The starting design was a 65-residue minibinder that laid one edge strand alongside a strand of its target, a dihydrodipicolinate synthase family protein from Gammaproteobacteria.

Target sequence: MATNLRGVMAALLTPFDQQQALDKASLRRLVQFNIQQGIDGLYVGGSTGEAFVQSLSEREQVLEIVAAEAKGQIKLIAPVGCVSTAESQQLAASAKRYGFDAVSA

Starting binder sequence: GDVEVEVRDDRLHIRLPDGRTYSLPLLPDGFYWEVSVIDDDVPPQTRTLYDARGRRITVRIVPFN

Predicted starting complex, target first:
């Protein structure tokens, strides 16, 4: 079955604190805010600047937190571009394991 | 049936060809909403709108492959 993501999707901002660490509380609040607006899905970890400064482990942490907070209430898409082929495969596998609906390059 | 997009009353309004509508608040920090409309029945395109303060908002229409 092909993945069908018809609808309106928004890029989820990944918030960082003053020490450039992931702001987990703000991330969770942003997930809930987007759900409340009634959009159909989120691109998590995309071109909002995070791909070039985060380790693979940090990107996987974002995916895990977002999936846990969303609890299936909104569709989740993981952009896996901007990393090596091996890292893209690992990130895609993590996204699937956390229950993401799709990955995109 | 086309996708309609409009900035009105400090909100981004979207209407899909199937009649669904969205009303999204515009945030003070500029480009909060980077949205894509996924619809195979509408040709791919990019729409640029501006809010009352001149901030640019981009809406992309893309296929759902």
């Amino acid at each position: 079955m092909a993945t069908n993501l018809r609808g309106v999707m928004a890029a989820l901002l990944t918030p960082f604190d003053q020490q450039q660490a992931l702001d987990k509380a703000s991330l969770r609040r942003l997930v809930q805010f987007n759900i409340q607006q009634g959009i159909d899905g989120l691109y998590v970890g995309g071109s909002t600047g995070e791909a070039f400064v985060q380790s693979l482990s940090e990107r996987e942490q974002v995916l895990e937190i977002v999936a846990a907070e969303a609890k299936g209430q909104i569709k989740l898409i993981a952009p896996v571009g901007c990393v090596s082929t091996a890292e893209s495969q690992q990130l895609a596998a993590s996204a699937k394991r956390y229950g993401f609906d799709a990955v995109s390059a | 049936g086309d996708v309609e997009v409009e900035v009105r009353d400090d909100r981004l309004h979207i209407r899909l060809p199937d009649g669904r509508t969205y009303s999204l608040p515009l945030l003070p920090d500029g480009f909060y909403w980077e949205v894509s409309v996924i619809d195979d029945d509408v040709p791919p395109q990019t729409r640029t709108l501006y809010d009352a303060r001149g901030r640019r908002i981009t809406v992309r229409i893309v296929p759902f492959n």

On the binder's fourth strand, E34, S36 and I38 made backbone hydrogen bonds to target A11, M9 and G7. Binder I14, L16, Y22, L24, W33 and V35 covered a hydrophobic patch formed by target V8, A10 and I39, while binder P25 and L27 met F33 on a target helix. Salt bridges joined binder R20 to target D40, and binder D41 to target R6.

All structures and binding effects here were computed, not measured. Each variant was compared with its parent, the best design up to that point.

## Variant 1: L24E and V37P

On a quick pass, L24E with V37P seemed to hurt predicted binding badly. In the parent, L24 on the third strand rested against target I39, while V37 on the fourth only grazed target G7 and V8. The variant could not be placed reliably. A charge against I39 or a proline in the pairing strand could each explain that.

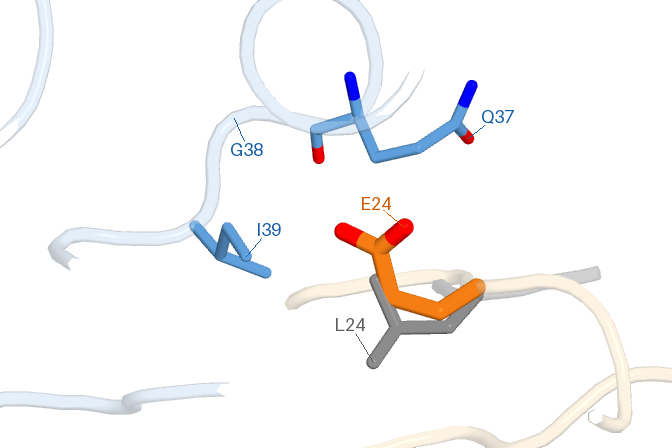
L24E overlaid on the parent's pose near target Q37, G38 and I39, with the old side chain gray, the new one orange and target residues blue. In every panel, a dashed line is a polar contact in that particular model; the text follows the consensus of the predictions, so the two can differ.

## Variant 2: V35N

Introduced into the binder, V35N severely compromised predicted affinity. Valine had reached from the fourth strand to target A10, and with asparagine no dependable binding mode emerged. A polar amide probably suited both the strand and the hydrophobic patch less well.

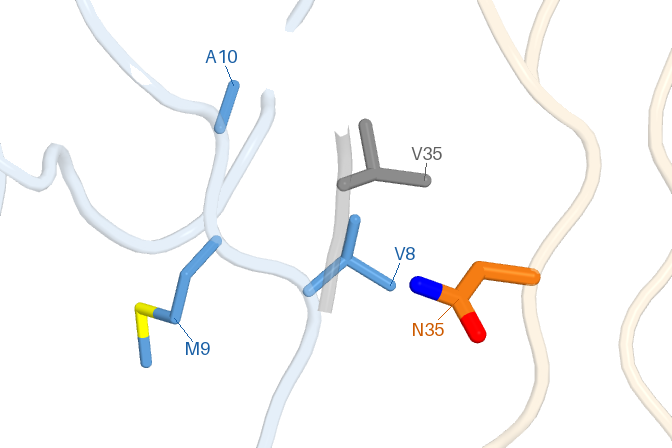
V35N overlaid on the parent's pose, beside target V8, M9 and A10.

## Variant 3: I14E and I38E

For modelled binding, I14E with I38E was highly detrimental. I14, on the binder's second strand, had touched target V8, and I38 had nestled against target L5, R6 and M9. The variant's position was uncertain, plausibly because carboxylates are costly to bury, though neither mutation was tested alone.

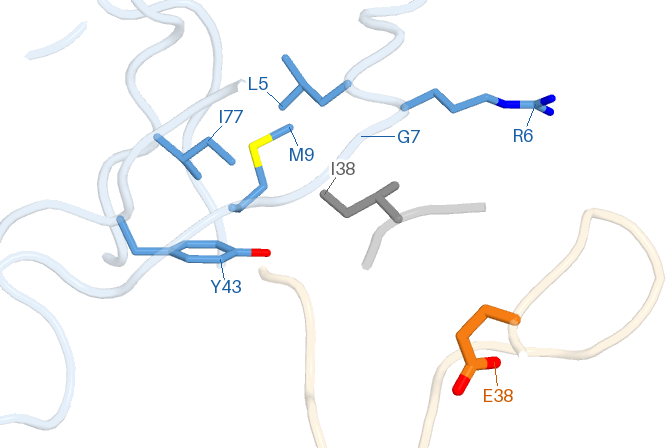
I38E overlaid on the parent's pose, near target L5, R6, G7 and M9.

## Variant 4: Y22E and L24E

Relative to the parent, Y22E with L24E made a far poorer predicted binder, with no convincing placement. Binder Y22 had lain against target V8, G38 and D40, hydrogen bonding to the last. The two third-strand glutamates likely removed hydrophobic cover and brought negative charge close to that aspartate.

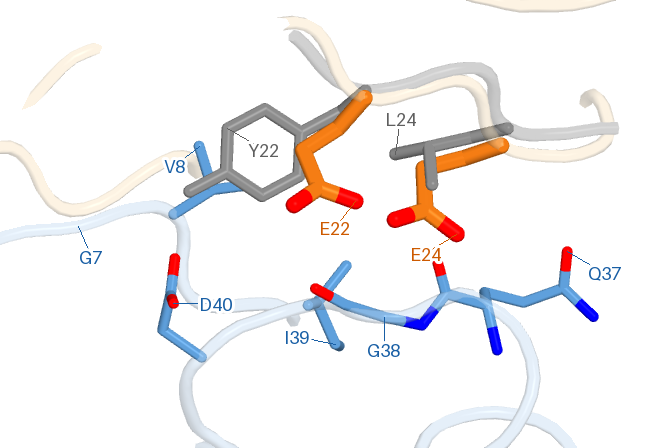
Y22E and L24E overlaid on the parent's pose, near target V8, G38, I39 and D40.

## Variant 5: W33Y and E34V

At first look, W33Y with E34V seemed to hurt computed binding. The loop tyrosine kept tryptophan's contacts with target A10 and I39 but lost F33 and Q37. Binder V34 touched target Y43, and the pose shifted: position 34 paired with target M9 instead of A11, and S36 with target G7 instead of M9. Binder R20 also came near the like-charged target R6. Either mutation could have driven this slip.

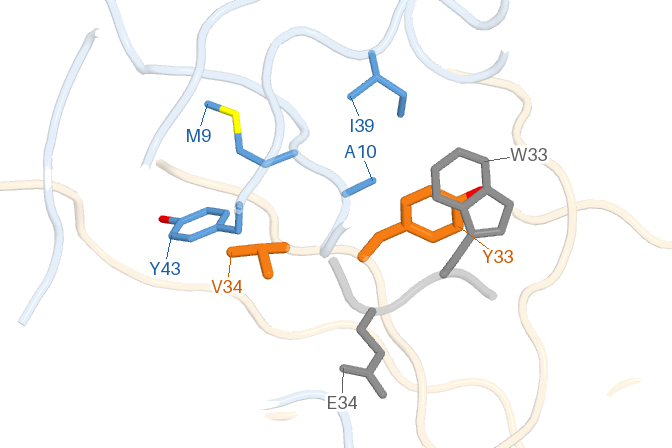
W33Y and E34V with target M9, A10, I39 and Y43, the parent overlaid on the new pose.

## Variant 6: L24K

Once in the binder, L24K sharply reduced predicted affinity. Leucine had covered target I39, whereas lysine left no trustworthy complex. Together with the glutamate variants, this suggested that the site disfavored charge of either sign.

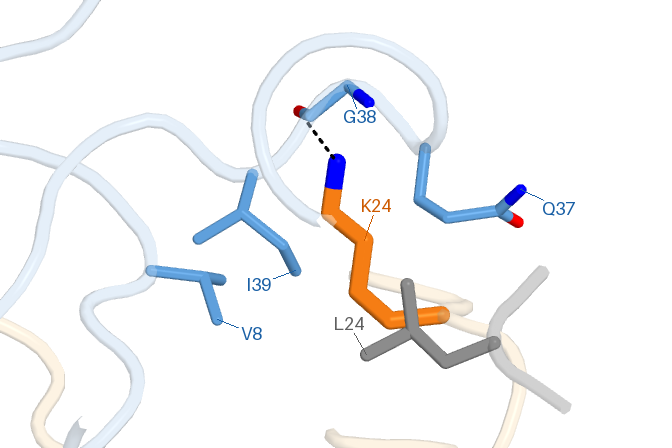
L24K with target V8, Q37, G38 and I39.

## Variant 7: S36T

For binding to the target, S36T was predicted to be beneficial. Threonine kept the backbone hydrogen bond to target M9 and added contact with target Y43. Its extra methyl group and its preference for strands may both have helped. This variant became the parent.

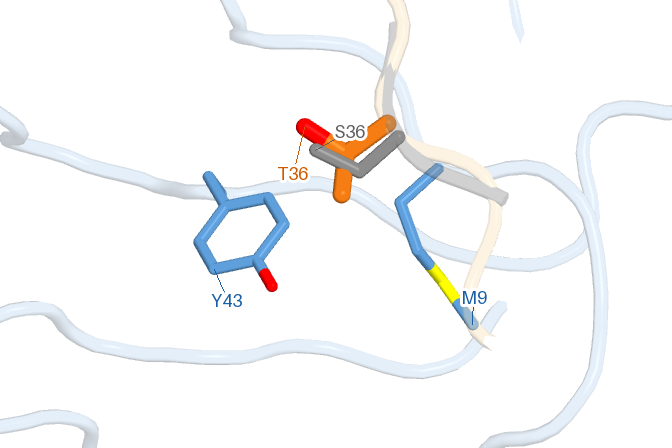
S36T with target M9 and Y43.

## Variant 8: V35Q

Compared with the new parent, V35Q made a much poorer binder in the prediction. Valine now only brushed target V8 and M9, and glutamine added equally faint contacts with target A10 and I39. These hardly explained the drop, but as with asparagine, an amide may have been unwelcome among hydrophobic neighbors.

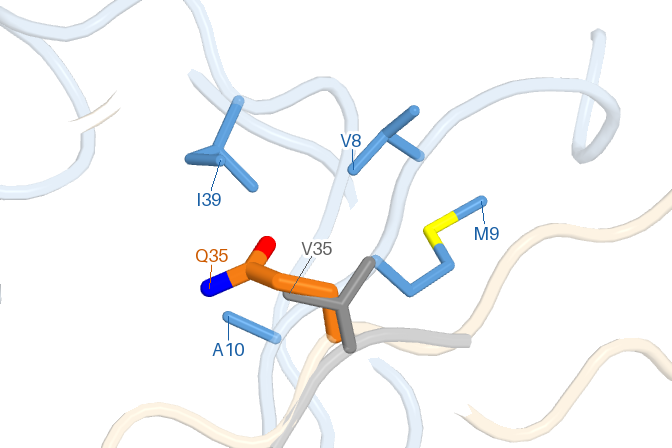
V35Q with target V8, M9, A10 and I39.

## Variant 9: V35T

A quick check of V35T suggested that it hurt predicted binding. Threonine skimmed target V8 and M9 just as valine had. Elsewhere, binder L16 lost target V8, and binder Y22 replaced W33 against target I39. Keeping valine's branched shape may explain why this polar residue cost less than the amides.

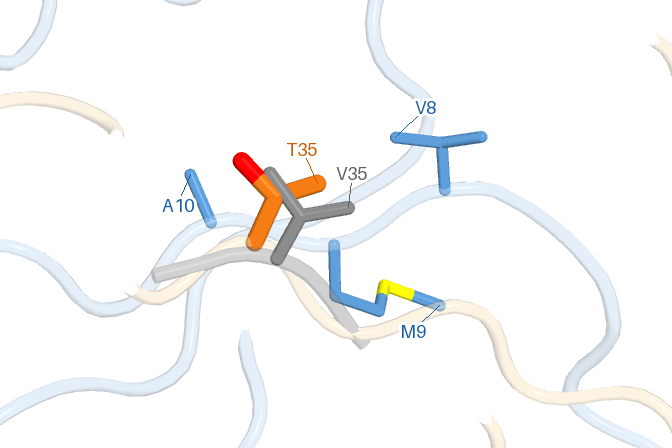
V35T with target V8, M9 and A10.

## Variant 10: E34Q

Placed in the binder, E34Q lowered the expected affinity. Glutamate had touched target A11 and bonded to its backbone, while glutamine merely grazed target M9. Binder T36 also lost target Y43, so this end of the strand pairing may have loosened.

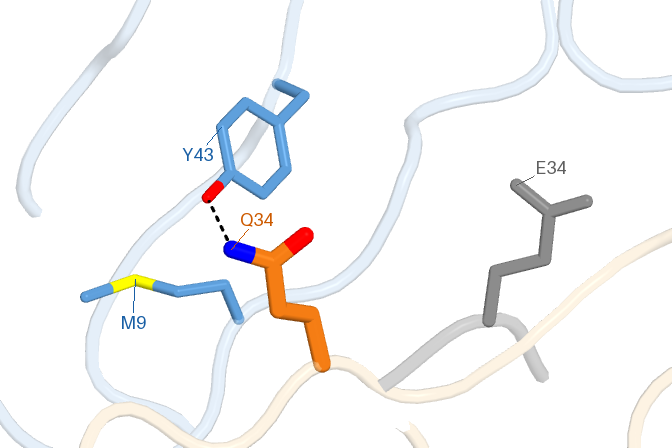
E34Q with target M9 and Y43, the parent overlaid on the new pose.

## Variant 11: I38W

For predicted binding, I38W was detrimental. Tryptophan kept the backbone bond to target G7 and the contact with M9, and it touched and hydrogen bonded to target Y43. However, it gave up target L5 and R6, while binder L16 and T36 lost target V8 and Y43, respectively. The compact isoleucine apparently fitted better.

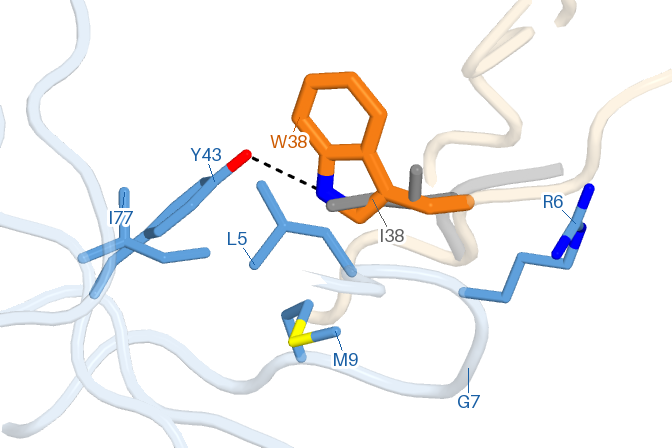
I38W with target L5, R6, G7, M9 and Y43.

## Variant 12: L24S

Against the parent, L24S made a far weaker predicted binder. Leucine's contact with target I39 gave way to an unresolved binding mode. Because serine is uncharged, the common problem at this position was probably the loss of a sizeable hydrophobic side chain.

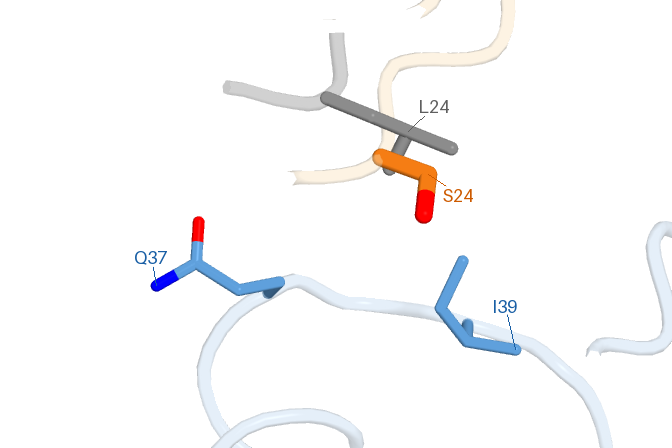
L24S with target Q37 and I39.

## Variant 13: D40W

On a quick pass, binder D40W seemed to hurt modelled binding. The loop aspartate had scarcely reached target R6, whereas tryptophan lay against it. The added contact may not have repaid the loss of a negative charge near that arginine.

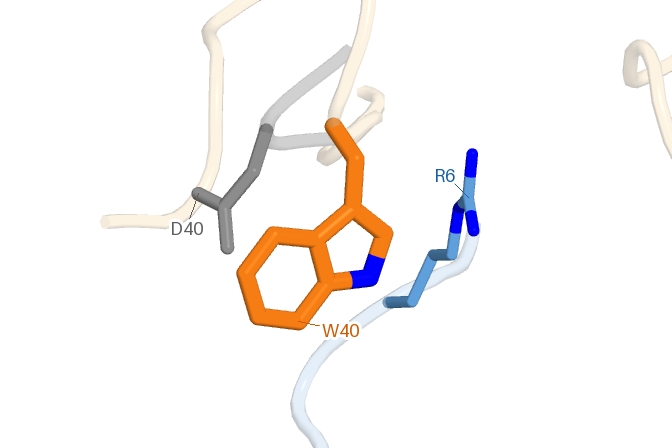
Binder D40W with target R6.

## Variant 14: R56E

Introduced into the binder's sixth strand, R56E improved predicted affinity. Neither residue made lasting contact with the target, so direct contacts did not explain the gain. R56E joined S36T in the parent.

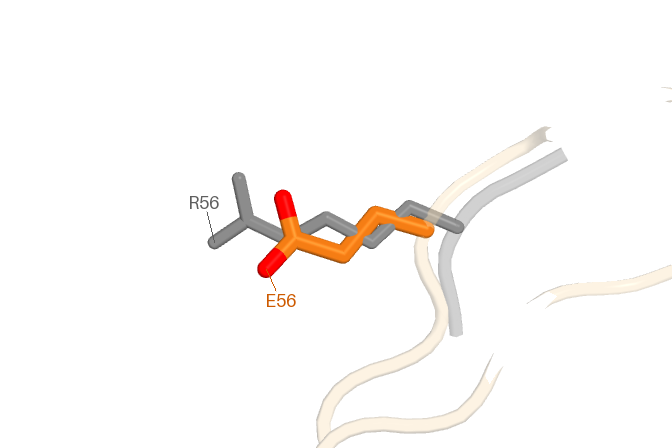
R56E, with no target residue close enough to be drawn.

## Variant 15: Y32W and W33T

For computed binding, Y32W with W33T was harmful. In this parent, neither loop residue engaged the target consistently. The new W32 reached target F33 and Q37, T33 made no steady contact, and binder F31 lost target L30. That loss may have contributed, but the two mutations' effects could not be separated.

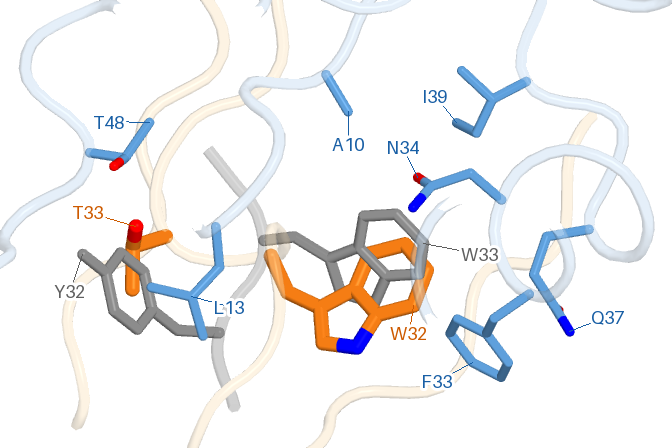
Y32W and W33T near target A10, F33, N34, Q37 and I39.

## Variant 16: T36Y and I38Y

Relative to the parent, T36Y with I38Y made a poorer predicted binder. Both positions kept their backbone bonds, and Y36 still touched target Y43. Y38 retained target M9, gained target Y43 and I77, and hydrogen bonded to Y43, but like tryptophan it lost target L5 and R6. Binder R20 also lost its salt bridge to target D40. Two large rings may have crowded the strand.

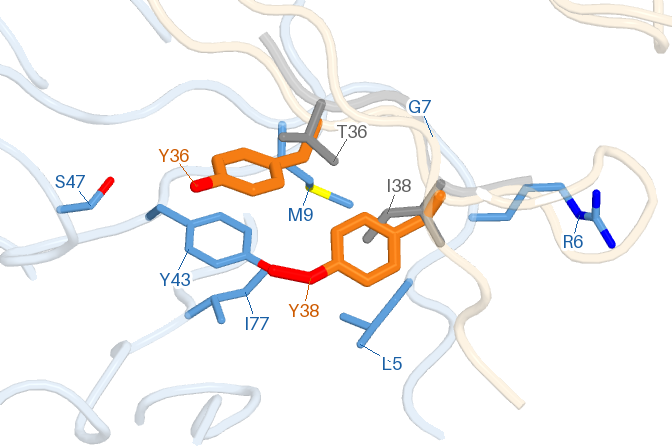
T36Y and I38Y near target L5, R6, M9, Y43 and I77.

## Variant 17: F31H and F64G

At first look, F31H with F64G seemed to help predicted binding. Histidine kept the loop's contact with target F33 and exchanged target L30 for L13. Near the binder's C-terminus, glycine gave up most of phenylalanine's contact with target L5. The histidine's loop may have settled more favorably, but neither mutation could be credited alone. Both were carried forward.

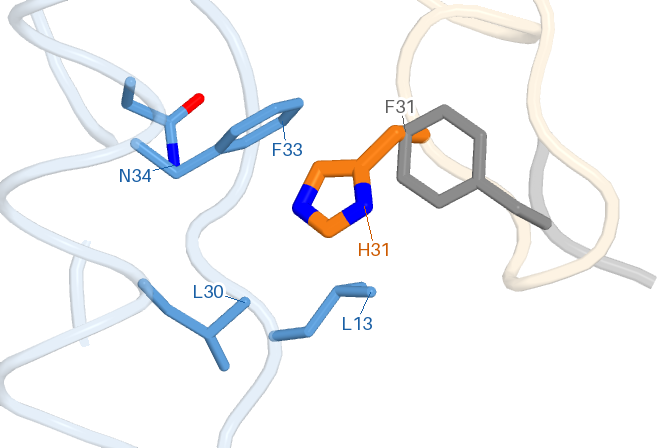
F31H with target L13, L30, F33 and N34, the parent overlaid on the new pose.

## Variant 18: Y32R

Introduced into this parent, Y32R compromised predicted affinity. By now, binder Y32 lay against target A10, F33, Q37 and I39 and hydrogen bonded to target N34. Arginine held none of these, and binder H31 lost target F33. Binder W33 and P25 picked up contact with F33, and W33 with target A10, apparently without making up for the tyrosine.

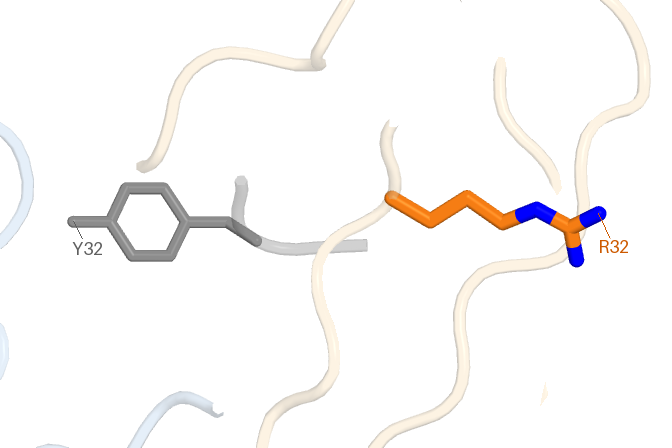
Y32R, with the parent overlaid on the new pose and no target residue close enough to be drawn.

## The resulting design

The best design was variant 17, carrying F31H, S36T, R56E and F64G. It was predicted to bind far better than the start, and its interface was modelled with confidence.

Final binder sequence: GDVEVEVRDDRLHIRLPDGRTYSLPLLPDGHYWEVTVIDDDVPPQTRTLYDARGREITVRIVPGN

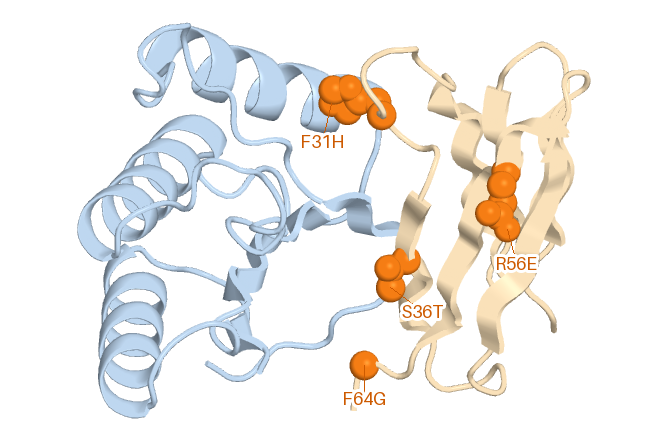
The final complex, with the target pale blue, the binder pale orange and side chains that differ from the start as orange spheres.

## What this target wants

The predictions favored a binder strand paired with the target's backbone at G7 and M9 and lined with compact, branched side chains: threonine at 36, valine at 35 beside target V8, and isoleucine at 38 against target L5, R6 and M9. Variants with polar residues at 35, large rings at 38 or a replacement for E34 all fared worse.

Next to that strand, they favored hydrophobic cover, with binder I14 and Y22 over target V8 and binder L24 over target I39. Every variant that put a charged or small polar residue at these positions fared far worse. At the target helix, the best design used loop residues L27, H31 and Y32 around target F33, with the tyrosine supplying both a ring and a hydrogen bond.

Charge was best kept where it had a partner: binder R20 by target D40, and the binder's aspartates (D39 in the final design) by target R6. The predictions argued against adding bulk merely to gain contact, since larger side chains often gained it at the expense of existing interactions.